# Side-chain swaps in a nanobody against HesB

The starting design is a nanobody (VHH) modelled against the Fe-S cluster assembly protein HesB from Actinomadura. All structures and effects on binding described here are computed, not measured.

Target sequence: MLTLTDDAVTAISAMIAKPELPPRSGLRIAPREDDPESFFLILTSDPAPDDHVIDENGARIFLEPRAAKALADKSLHVRADGGGAIAFTLT

Starting nanobody: QVQLVESGGGLVQAGDSLRLSCAASGRTDSIQVMGWFRQAPGKERERVASIFSSSGYTDYADSVKGRFTISRDNAKRTLYLQMNTLKPEDTAVYYCAALDSRLESYWGQGTQVTVSS

Predicted complex (target, then binder):
């Protein structure tokens, strides 16, 4: 099962708690259509019907089924990029 | 580094329609979510509607579902709120808001909407 680092839990929970977002929002992870070994992350208001849901201390992650399988041994990390934007990595 | 300016508020009668606009300027390419909030006298500010930049998904507070529509014109960098079947309970200052990729929130100055019975 995908694991979240403490920093990722903190960042995701703070992000989805922002008042601009609907209350059930989460970070969705899905494989790219043009490269199924790569994944994209997108904020969304609800999980898709077949998404696996991880909720760790208010950090909600919605995993598309193929992403859930492919990422089972990975960890989700967070870092700031060069412009200060929050970026996520899978290792 | 994002500026938001609301317009289109006013005094209307119950049952009327009104369209609010929010002009966005500055670094708008980093915006993840935009939304409309409102605050009536003596009440806490509440979210009315949100629109996600990437997916275009929209979400509404229960009290406005079916009556209000949020939309965006990317070419004009303008967010809209179409308010139909207005009720006296919709009377409030309406605020445009945006959340960027650094988790910074930006707010407009607000526009007054008054719905008389």

Residues are numbered sequentially along each chain, without an antibody numbering scheme. The nanobody gathers around the target's Lys18–Pro22 loop, where its Ser50 and Ser105 hydrogen-bond to Glu20. CDR2 extends to the target's Ile42–Thr44 strand, while CDR3 reaches helical Met15 and the Gly84–Ile86 strand. Each variant is built on and compared with the best design so far, and every swap is in the nanobody.

## S50R+S101E

Ser50 in CDR2 hydrogen-bonds to the backbone of target Glu20 and rests on Pro22. Ser101 in CDR3 shares a main-chain hydrogen bond with target Ile86. The variant ranks far lower, with no reliable binding pose. Long, charged side chains may not fit where serine lies so close to the target.

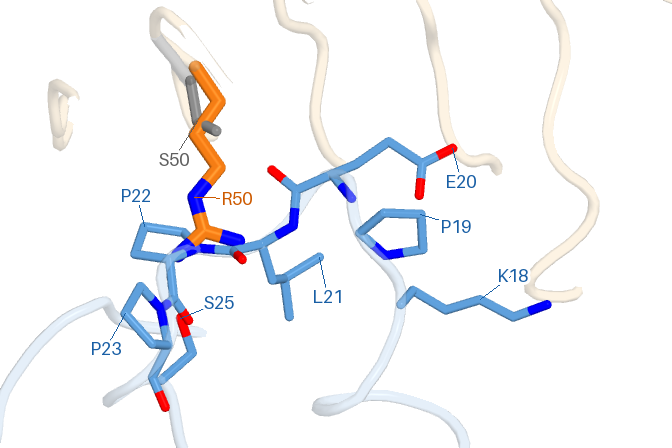
S50R overlaid on the earlier pose near Glu20 and Pro22, with the old side chain gray, the new one orange and target residues blue. Dashes in these pictures mark polar contacts in a single prediction; the description keeps to bonds found in a majority of the models.

## F52S+S101G

Phe52 in CDR2 covers target Pro22, Leu43, Thr44 and Ser45, while Ser101 bonds to Ile86. The pair is predicted to be strongly deleterious, leaving the placement uncertain. Serine probably gives up nonpolar contact, and glycine may loosen CDR3.

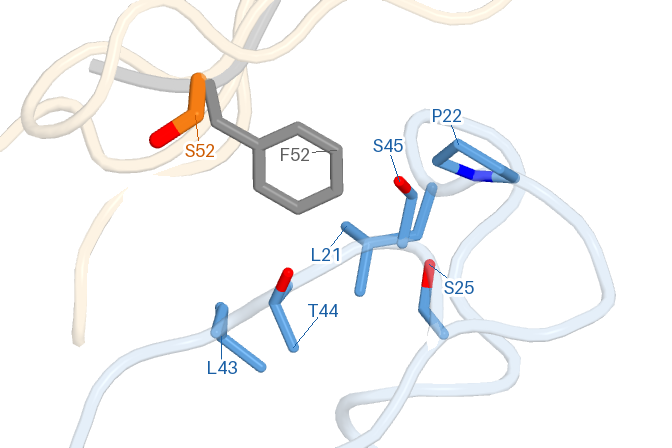
F52S overlaid on the earlier pose near target Pro22 and Leu43.

## F52W+A97D

Phe52 lies between the target's loop and strand, and Ala97 in CDR3 grazes target Glu20. This variant badly underperforms in silico and finds no convincing pose. Tryptophan may be too bulky, or aspartate may repel the glutamate.

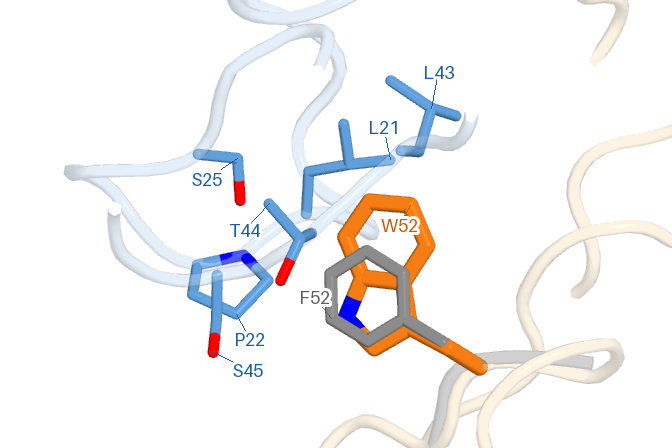
F52W overlaid on the earlier pose near target Leu21, Pro22 and Leu43.

## V33L+L103F

Val33 in CDR1 contacts target Glu20 and Leu21. Leu103 in CDR3 sits against target Met15 and Ile86, its backbone bonding to Lys18. The modelled interface deteriorates sharply, and no pose is dependable. Both swaps stay hydrophobic but add volume, suggesting that at least one site lacks room.

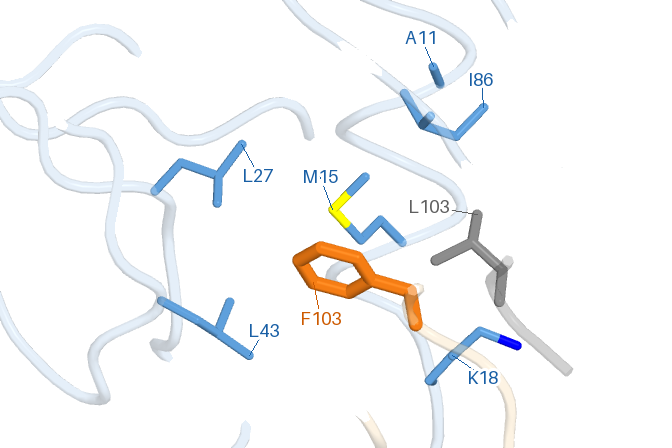
L103F near target Met15, Lys18 and Ile86.

## V33M+S101I

Val33 leans on target Glu20 and Leu21, and Ser101 pairs with the Ile86 backbone. The result is far inferior by the score, without a settled pose. Methionine may crowd the target loop, or branched isoleucine may disturb the backbone pairing.

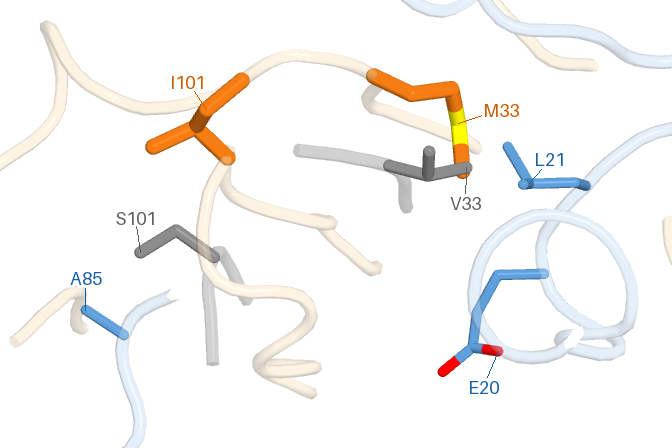
V33M+S101I with target Glu20, Leu21 and Ala85.

## Q32F+V33W

In CDR1, Gln32 only brushes target Leu43, while Val33 meets Glu20 and Leu21. The variant ranks much lower and cannot be placed with confidence. Two adjacent aromatic rings may be more than this surface can accommodate.

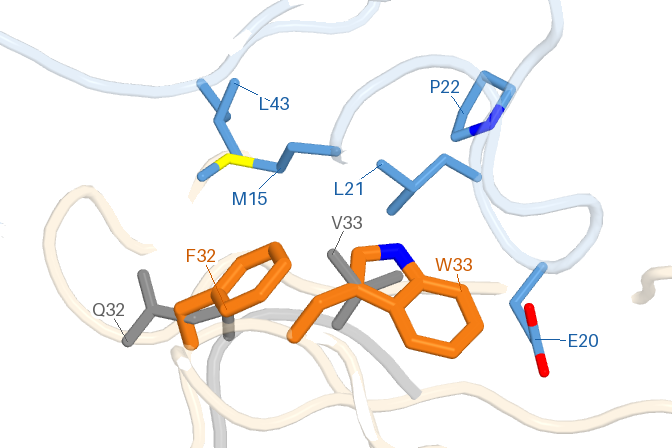
Q32F+V33W near target Met15, Glu20, Leu21 and Leu43.

## Q32W+A97R

Gln32 and Ala97 make marginal contact with target Leu43 and Glu20, respectively. Their replacement is predicted to be highly deleterious, and no clear pose emerges. Arginine could in principle pair with Glu20, but the bulk of either new residue may outweigh that attraction.

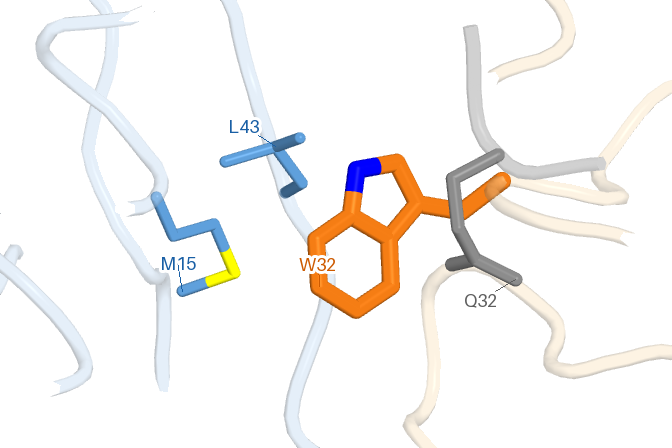
Q32W near target Met15 and Leu43.

## D59L+S101I

Asp59 in CDR2 rests against target Pro22, and Ser101 bonds to Ile86. The variant underperforms in silico by a wide margin, with no trustworthy pose. Every Ser101 swap so far shares this outcome, hinting that serine suits the local backbone, although none was tested alone.

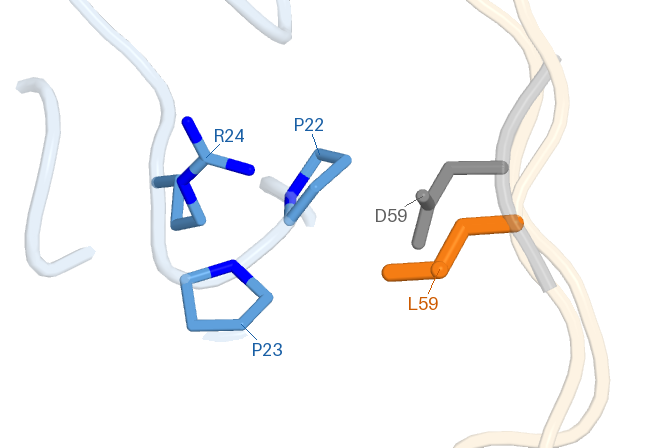
D59L near target Pro22, Pro23 and Arg24.

## F52Y+S105G

Phe52 contacts target Pro22 and Leu43–Ser45, and Ser105 in CDR3 hydrogen-bonds to Glu20. The pair ranks far lower, its pose unresolved. Glycine has no hydroxyl to offer Glu20, while tyrosine adds one that may be hard to accommodate.

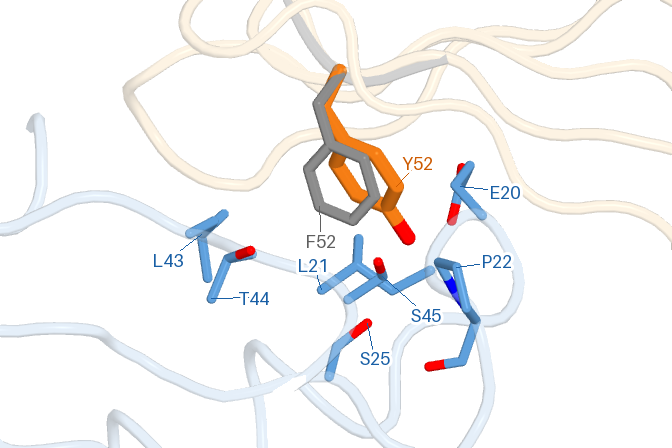
F52Y overlaid on the earlier pose near target Pro22, Leu43 and Ser45.

## F52Q+S105E

These swaps replace the Phe52 ring over target Pro22 and the Ser105 hydroxyl beside Glu20. The modelled interface deteriorates severely, with no credible pose. Glutamate probably repels Glu20, and glutamine may be too polar for its neighbours.

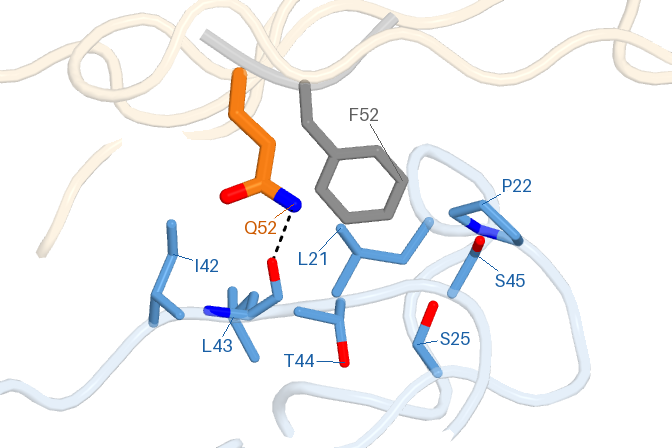
F52Q near target Leu21, Pro22, Leu43 and Thr44.

## Q32M+S53A

Gln32 grazes target Leu43, and Ser53 in CDR2 has no lasting target contact. The variant outperforms the starting design in silico and becomes the best design so far, carrying both swaps forward. Met32 now lies against target Met15, while Ala53 still makes no consistent contact. A flexible nonpolar chain plausibly reaches the helix more easily than the rigid rings tried earlier, but Ala53 could also contribute by shaping CDR2.

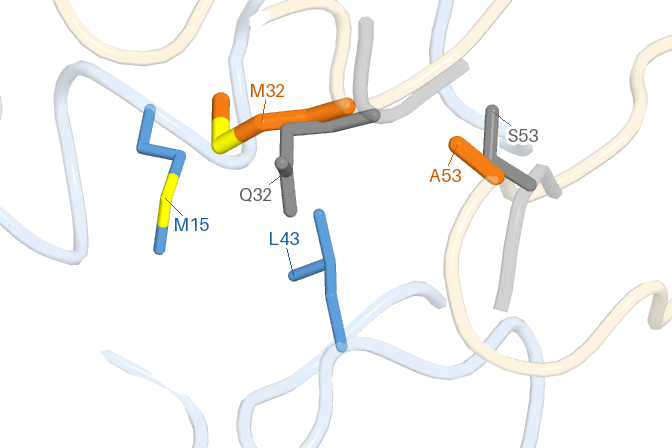
Q32M+S53A with target Met15 and Leu43.

## F52R+S55A

Phe52 spans target Pro22 and Leu43–Ser45, while Ser55 in CDR2 skims Ile42. This pair is markedly inferior by the score. Arg52 only brushes the patch, and Ala55 remains marginal at Ile42. Nanobody Ser50 also loses both its bond to Glu20 and its contact with Pro22. A long, charged residue seems to sit poorly here and may unsettle neighbouring contacts.

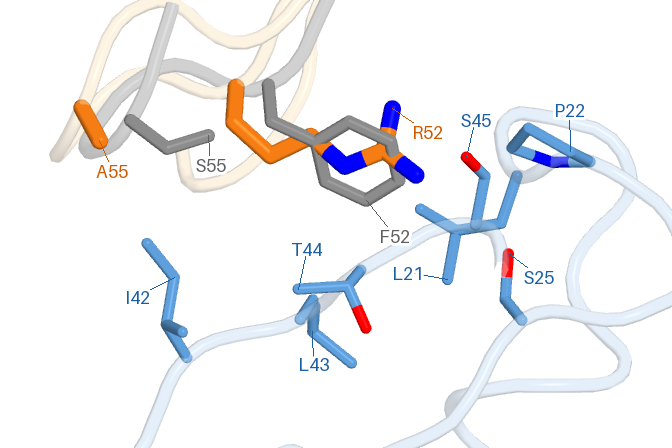
F52R+S55A near target Pro22, Ile42 and Leu43.

## F52L+Y57N

Phe52 covers target Pro22 and Leu43–Ser45. In the best design so far, Tyr57 in CDR2 touches and hydrogen-bonds to target Ser45. The modelled interface improves, and both swaps are retained in the new best design so far.

Leu52 fits against target Leu21, Pro22, Leu43 and Thr44. Asn57 keeps the Ser45 contacts and adds a bond to that residue's backbone. Nearby, nanobody Ser54 regains contact with Ile42, and Ser55 bonds to the Leu43 backbone. Smaller side chains may let CDR2 settle closer while leucine preserves nonpolar contact, though neither swap can be credited alone.

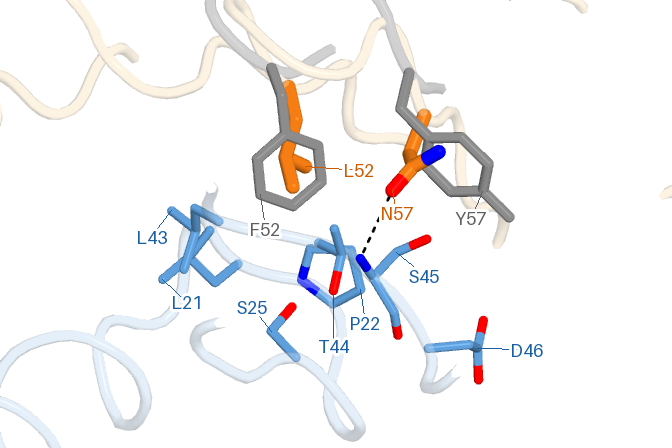
F52L+Y57N near target Leu21, Pro22, Leu43 and Ser45.

## S54G+L99Y

Ser54 touches target Ile42, and Leu99 in CDR3 lies along Lys18 and Glu20. The variant ranks far below the best design so far and lacks a well-defined pose. Glycine removes a contacting side chain, and tyrosine may crowd the target loop.

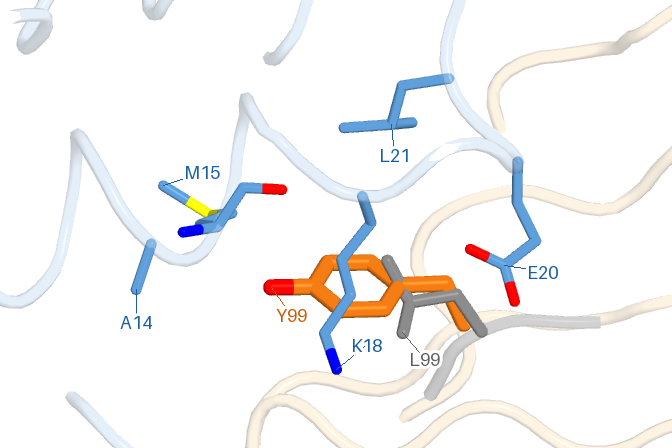
L99Y near target Met15, Lys18 and Glu20.

## A98E+L99F

Ala98 in CDR3 lightly touches target Glu20, and Leu99 contacts Lys18 and Glu20. The change is predicted to be strongly deleterious, with the pose again in doubt. Charge repulsion from Glu98 is one possible cause, and a second aromatic ring fitting poorly at position 99 is another.

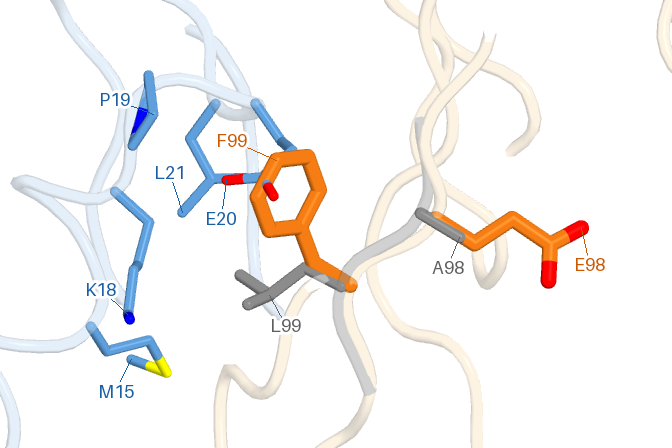
A98E+L99F overlaid on the earlier pose near target Lys18 and Glu20.

## D29S+R102S

Asp29 in CDR1 makes no regular target contact. Arg102 in CDR3 lies over target Gly84 and Ala85 and bonds to the Gly83 backbone. The variant underperforms heavily in silico. Ser29 still lacks contact, and Ser102 bonds to the Gly84 backbone but loses arginine's packing. Nanobody Leu52 also loses touch with target Leu21. One short hydrogen bond apparently cannot replace the long side chain's coverage, though an indirect effect of D29S remains possible.

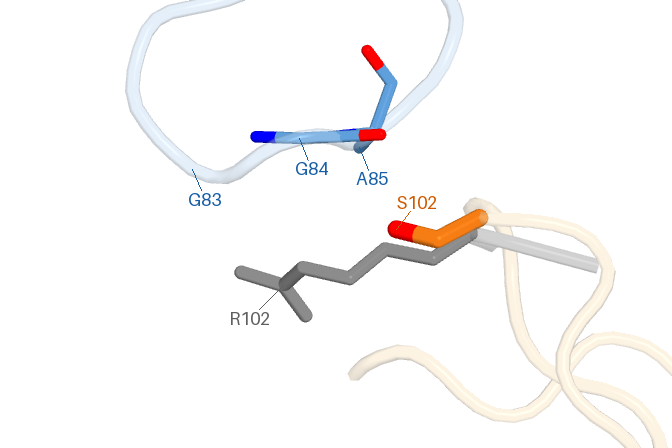
R102S beside target Gly83, Gly84 and Ala85.

## N57H+S105A

Asn57 makes hydrogen bonds to target Ser45, including its backbone, and Ser105 bonds to Glu20. The pair is much inferior by the score and yields no dependable pose. Alanine cannot make the Glu20 bond, and histidine may not reproduce the amide's geometry.

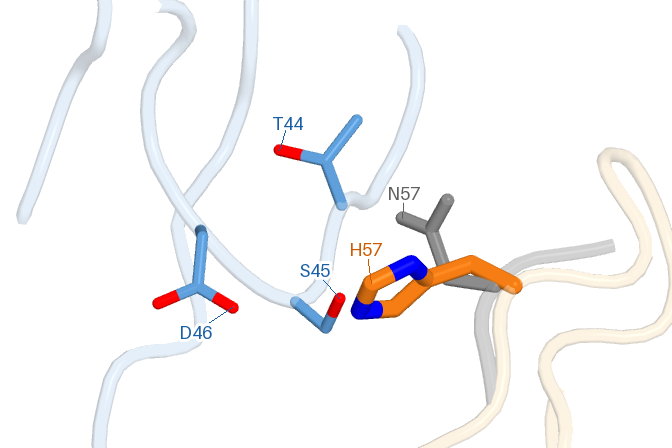
N57H overlaid on the earlier pose near target Thr44, Ser45 and Asp46.

## The Q32M+F52L+S53A+Y57N design

This is the best design overall. It ranks far higher than the starting nanobody, although its predicted interface is only moderately confident.

Final sequence: QVQLVESGGGLVQAGDSLRLSCAASGRTDSIMVMGWFRQAPGKERERVASILASSGNTDYADSVKGRFTISRDNAKRTLYLQMNTLKPEDTAVYYCAALDSRLESYWGQGTQVTVSS

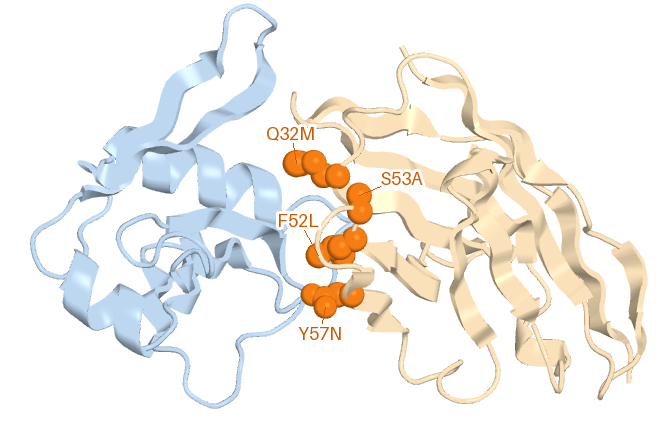
The final complex, with the target pale blue, the nanobody pale orange and side chains that differ from the start as orange spheres.

## What the predictions favor

Around target Glu20, the predictions favor compact nanobody residues: Ser50 and Ser105 for hydrogen bonds, with Val33 and Leu99 for packing. The target's nonpolar patches suit aliphatic or flexible side chains, with Leu52 against Leu21, Pro22 and Leu43, and Met32 and Leu103 against Met15. Small polar residues, Ser55 and Asn57, engage the target backbone at Leu43 and Ser45. Along target Gly83–Ile86, the favored design keeps Ser101's backbone pairing and the long side chain of Arg102.

The predictions disfavor aromatic residues at nanobody positions 32, 33, 99 and 103, new charges near target Glu20, polar or larger residues at 52, and replacement of Ser101 or Ser105. Because all swaps came in pairs, these preferences remain inferences, best supported where several variants agree.